Student: The target is blue-light-activated histidine kinase: MINFQDYDNGVAKFNEALKINSNPVFSWDFYSDAFMQLKSRNVDTKKIKELALASKWVNVHWDIKNALSEEVIVVTDASLTIVFASQNIAKMNGYKSEEVVGKSPRMFQGAATCQETSNEIKKAIKNGVPFEKKVVNYKKNGDVYYCLIKGFPVFNKKGNLSHFIAFEQAA

The starting nanobody is: EVQLVESGGGLVQPGGSLTLSCAASGFTFSSNPMAWYRQAPGKKRELVAFINTKGSTFYMDSVKGRFTISRDNAKNSVYLQMNSLRAEDTAVYYCAAYVSELGEFSWGQGTLVTVSS

Tutor: Every structure here, and every verdict on binding, is computed rather than measured.

Student: The first design is Y98H. In CDR3, Tyr98 rests against the target's Val58, Phe155 and Gly159 and hydrogen-bonds to the backbone of its Asn156, Lys157 and Gly159. Which binds more strongly, variant or parent sequence?

Tutor: The parent sequence, by prediction, so Tyr98 stays. The variant cannot be placed reliably on the target. Histidine is shorter and more polar, and probably cannot supply both the packing and the hydrogen bonds.

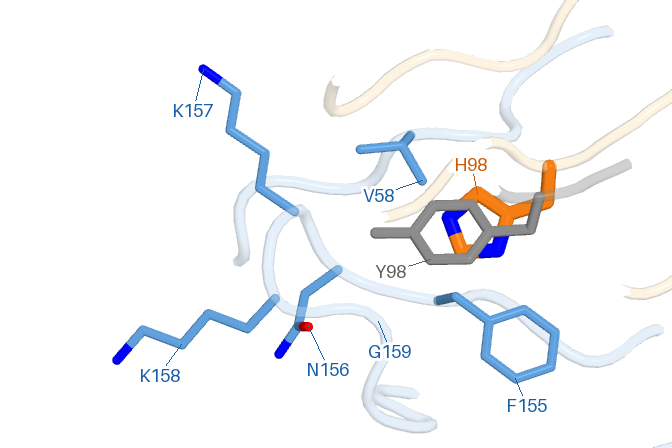
Y98H, with the old side chain in gray, the new one in orange, and target residues including Val58, Phe155 and Gly159 in blue. Only one of the repeated predictions is pictured each time, with dashes for its possible hydrogen bonds; the text counts only contacts that most of the models share.

Student: Glu104 in CDR3 only grazes the target's Val58. What is the impact of E104F?

Tutor: Predicted binding strength increases, and this becomes the parent sequence. Phe104 also just grazes Val58, but other contacts shift. The binder's Phe105 gains target His61, while its Tyr98 trades target Val58 for Asn59 and loses the hydrogen bonds to Asn156 and Lys157. The benefit may come from removing a charge or resettling the loop.

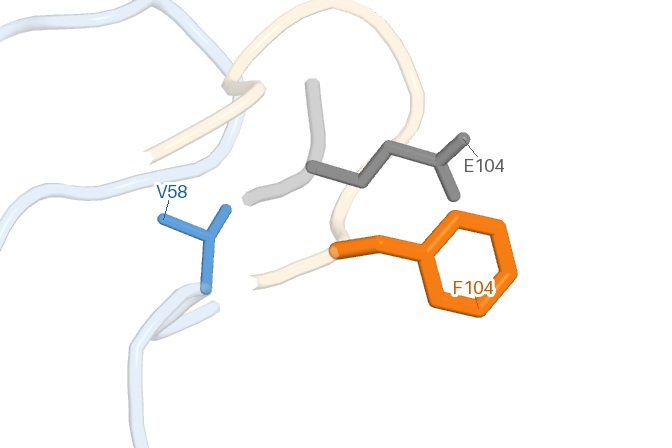
E104F beside target Val58.

Student: Ser100 in CDR3 brushes the target's Val58, Asn156, Lys157 and Gly159. Does S100E raise or reduce affinity?

Tutor: Predicted affinity falls sharply, and no dependable binding mode emerges. Despite the target's nearby Lys157, a carboxylate may sit badly among hydrophobic groups and backbone carbonyls.

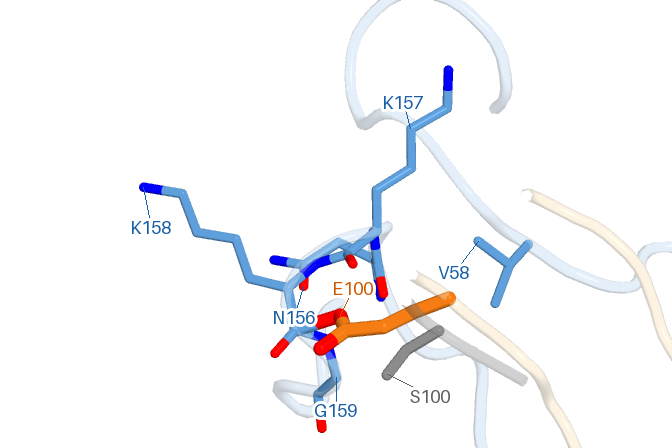
S100E with target Val58 and Asn156 through Gly159.

Student: Phe105 in CDR3 leans on the target's Asn59 and His61. What is the net effect of F105H?

Tutor: A large predicted loss, with the complex left uncertain. A smaller, more polar ring probably covers this target loop less well.

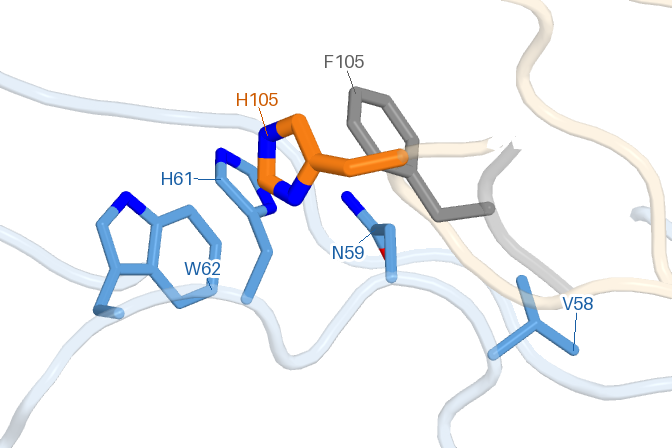
F105H laid onto the parent's pose, near target Asn59 and His61.

Student: S100D changes the serine lying lightly against the target's Val58 and Asn156. How does it rank against the parent sequence?

Tutor: The parent sequence is expected to bind far more strongly. The variant has no trustworthy placement. With both acids faring badly, charge is a likelier cause than length.

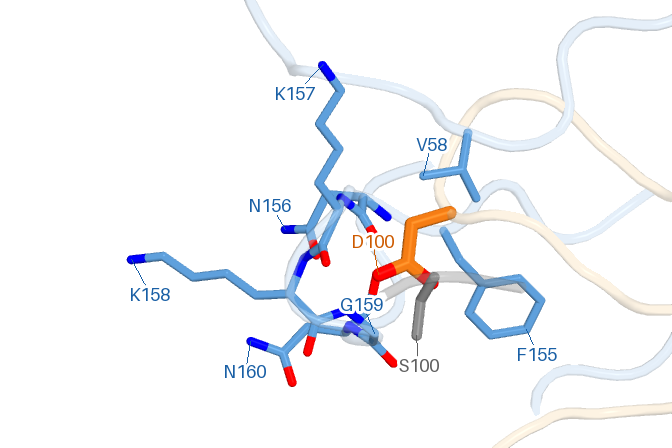
S100D laid onto the parent's pose, with target Val58 and Phe155 through Asn160.

Student: F105Y adds a hydroxyl to the ring touching the target's Asn59 and His61. How does binding respond?

Tutor: Computed binding strength drops steeply, so Phe105 stays. The geometry is too uncertain to read contacts from, but perhaps the loop in this parent sequence cannot accommodate the hydroxyl.

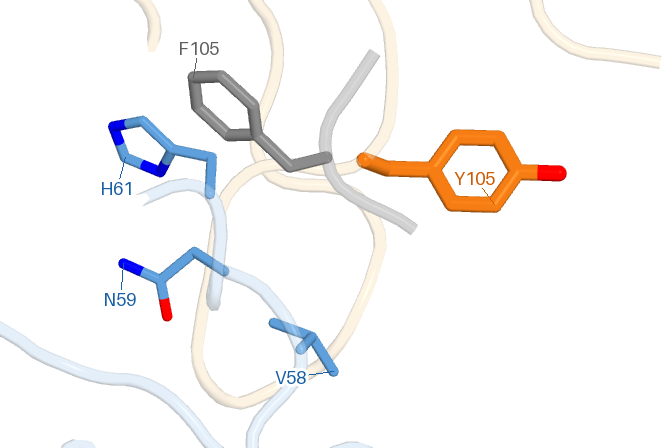
F105Y overlaid on the parent's pose, beside target Val58, Asn59 and His61.

Student: Phe50 in CDR2 sits against the target's Val129 and Pro130. Does F50I change affinity?

Tutor: Yes, predicted affinity is much lower, with no convincing docked arrangement. Isoleucine is hydrophobic too, which suggests that this patch needs the broad, flat face of a ring.

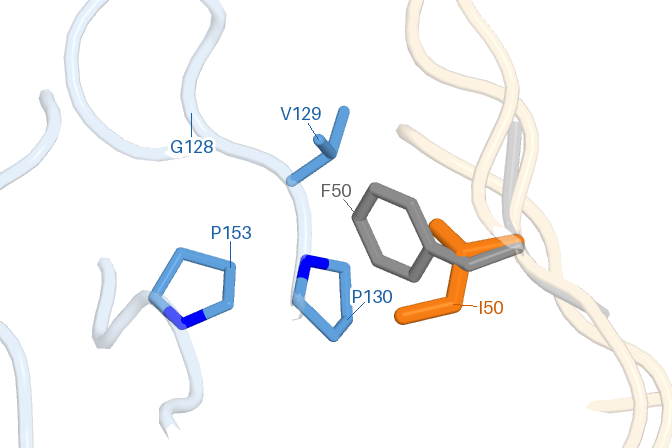
F50I laid onto the parent's pose, near target Val129 and Pro130.

Student: What is the net effect of S100F, at the serine that skims the target's Val58 and Gly159?

Tutor: A predicted gain, so Phe100 joins Phe104 in the parent sequence. The new ring packs against the target's Phe155 and Gly159. It probably covers nonpolar surface that serine leaves open, without the cost of burying an acid.

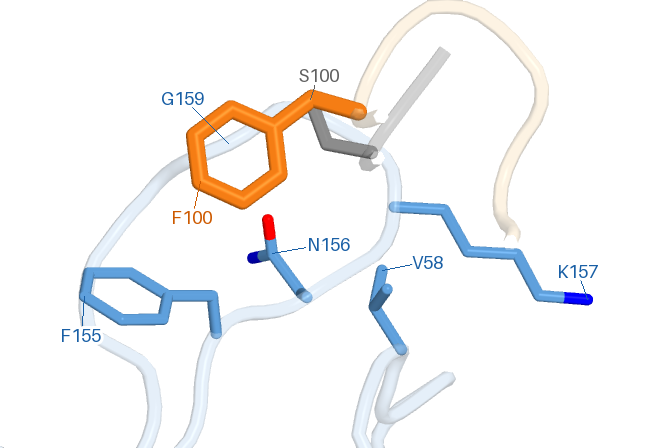
S100F with target Val58, Phe155 and Gly159.

Student: F50E puts an acid where the ring meets the target's Val129 and Pro130. Which is stronger, variant or parent sequence?

Tutor: The parent sequence, by a wide predicted margin. The variant's position is unresolved. Glutamate would give up water to face nonpolar side chains that offer no compensating charge.

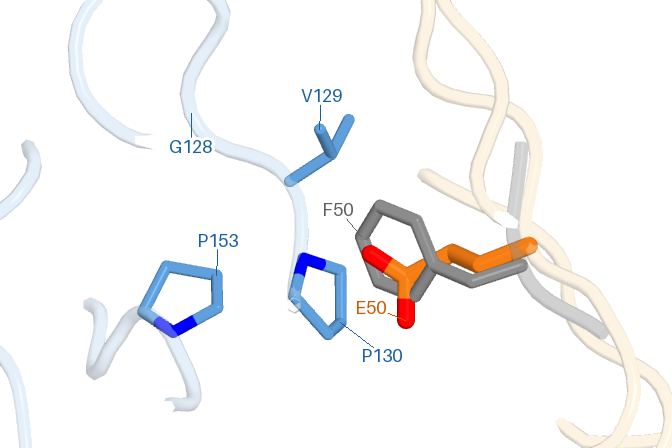
F50E beside target Val129 and Pro130.

Student: And what is the impact of F50H, which offers those same target residues a different ring?

Tutor: Modelled binding weakens greatly, again without a reliable complex. Aromaticity alone seems insufficient: phenylalanine combines size, flatness and hydrophobicity as isoleucine, glutamate and histidine do not.

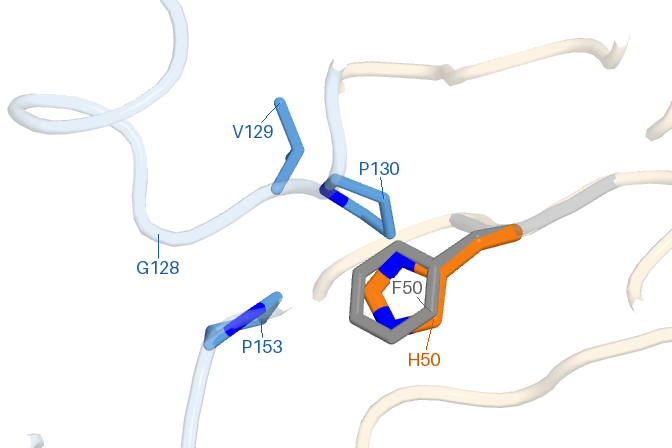
F50H overlaid on the parent's pose, with target Val129, Pro130 and Pro153.

Student: Phe58 in CDR2 lies across the target's Pro130, Phe131 and Glu132. Does F58M raise or reduce affinity?

Tutor: It greatly reduces predicted affinity. Met58 reaches the target's Val129, Pro130 and Phe131 but not Glu132, and the binder's Ser56 loses contact with target Asn127. A like-charge approach between binder Asp61 and target Glu132 also disappears, apparently without compensating. A flexible chain may brace this edge less well than a rigid ring.

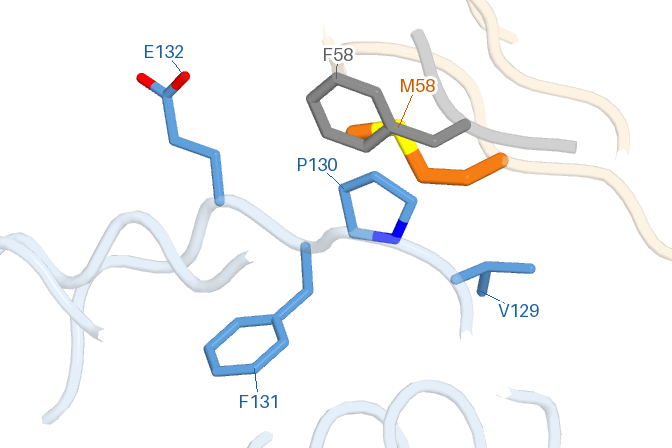
F58M with target Val129 through Glu132.

Student: What is the net effect of F105Y on the current parent sequence, where Phe105 still touches the target's Asn59 and His61?

Tutor: A gain in predicted binding, and Tyr105 is carried forward. It keeps target His61 but leaves Asn59, while the binder's Tyr98 regains target Val58. Only S100F separates this design from the earlier F105Y variant, so Phe100 may seat the loop in a way that suits tyrosine.

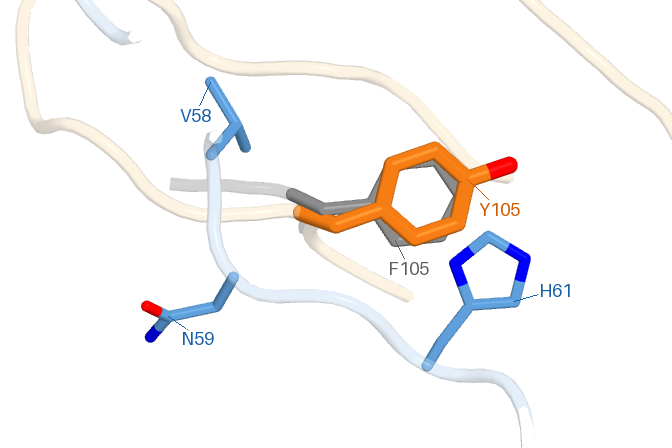
F105Y beside target Val58, Asn59 and His61.

Student: F58R replaces the ring spanning the target's Pro130, Phe131 and Glu132. How does it rank?

Tutor: The parent sequence is predicted to be far stronger, and the variant finds no clear placement. Arginine could in principle pair with target Glu132, but, like methionine, it probably cannot replace the ring's packing.

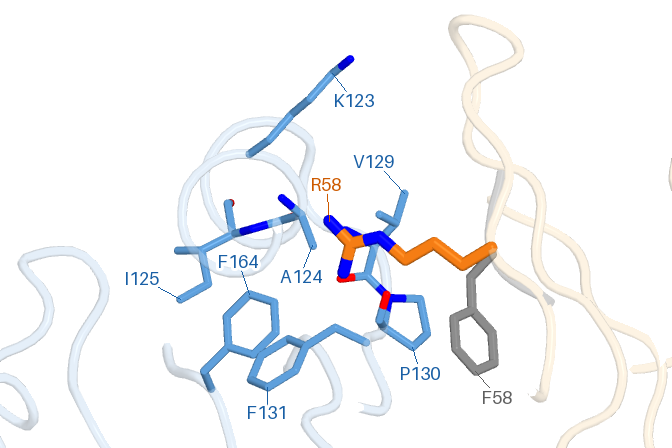
F58R laid onto the parent's pose, near target Val129, Pro130 and Phe131.

Student: The binder's Phe104 makes only glancing contact with the target's Val58 and Asn59. What does F104L do?

Tutor: Predicted binding strengthens, and Leu104 enters the parent sequence. It merely brushes target Val58, so the contacts do not explain the gain.

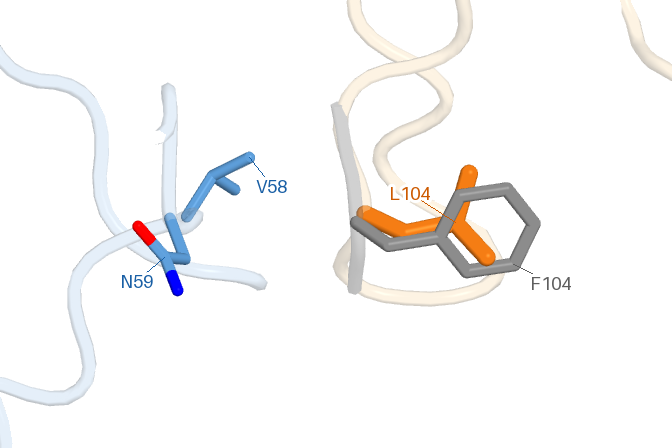
F104L with target Val58 and Asn59.

Student: The binder's Tyr98 now meets the target's Val58, Val60 and Phe155 and hydrogen-bonds to its Pro153 backbone. Does Y98H alter affinity here?

Tutor: Yes, predicted affinity falls a long way. His98 retains target Val58 and Phe155 but loses Val60 and the hydrogen bond. Tyrosine's reach and hydroxyl seem to matter in both backgrounds.

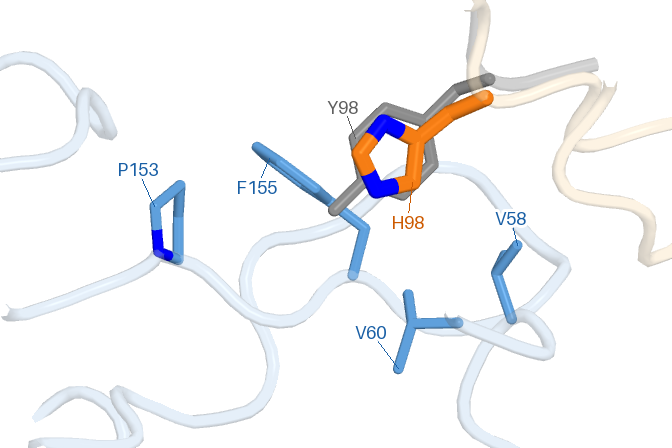
Y98H among target Val58, Val60, Pro153 and Phe155.

Student: Which design is best overall?

Tutor: S100F/E104L/F105Y, which has a confidently modelled interface and is predicted to bind far better than the start: EVQLVESGGGLVQPGGSLTLSCAASGFTFSSNPMAWYRQAPGKKRELVAFINTKGSTFYMDSVKGRFTISRDNAKNSVYLQMNSLRAEDTAVYYCAAYVFELGLYSWGQGTLVTVSS

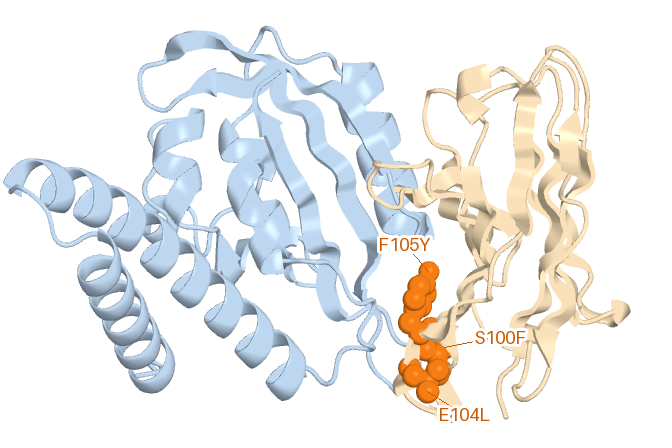
The final complex, with the target pale blue, the binder pale orange and side chains that differ from the start as orange spheres.

Student: What does this target want from a binder?

Tutor: The predictions favor aromatic cover over two largely nonpolar patches. Around the target's Val129 and Pro130, they favor the binder's Phe50 and Phe58. Beside these, binder Leu47 adds packing and Asn52 hydrogen-bonds to the target's Asn127 backbone, though neither is varied here.

Around the target's Val58, Val60 and Phe155, they favor a CDR3 with Tyr98 for packing and a backbone hydrogen bond, Phe100 for hydrophobic contact, and Tyr105 once Phe100 is present. At binder position 104, hydrophobic residues do well despite little contact, with leucine ahead of phenylalanine.

They disfavor acids at binder positions 50 and 100, histidine at 50, 98 and 105, and trading the rings at 50 and 58 for nonaromatic chains, even hydrophobic ones.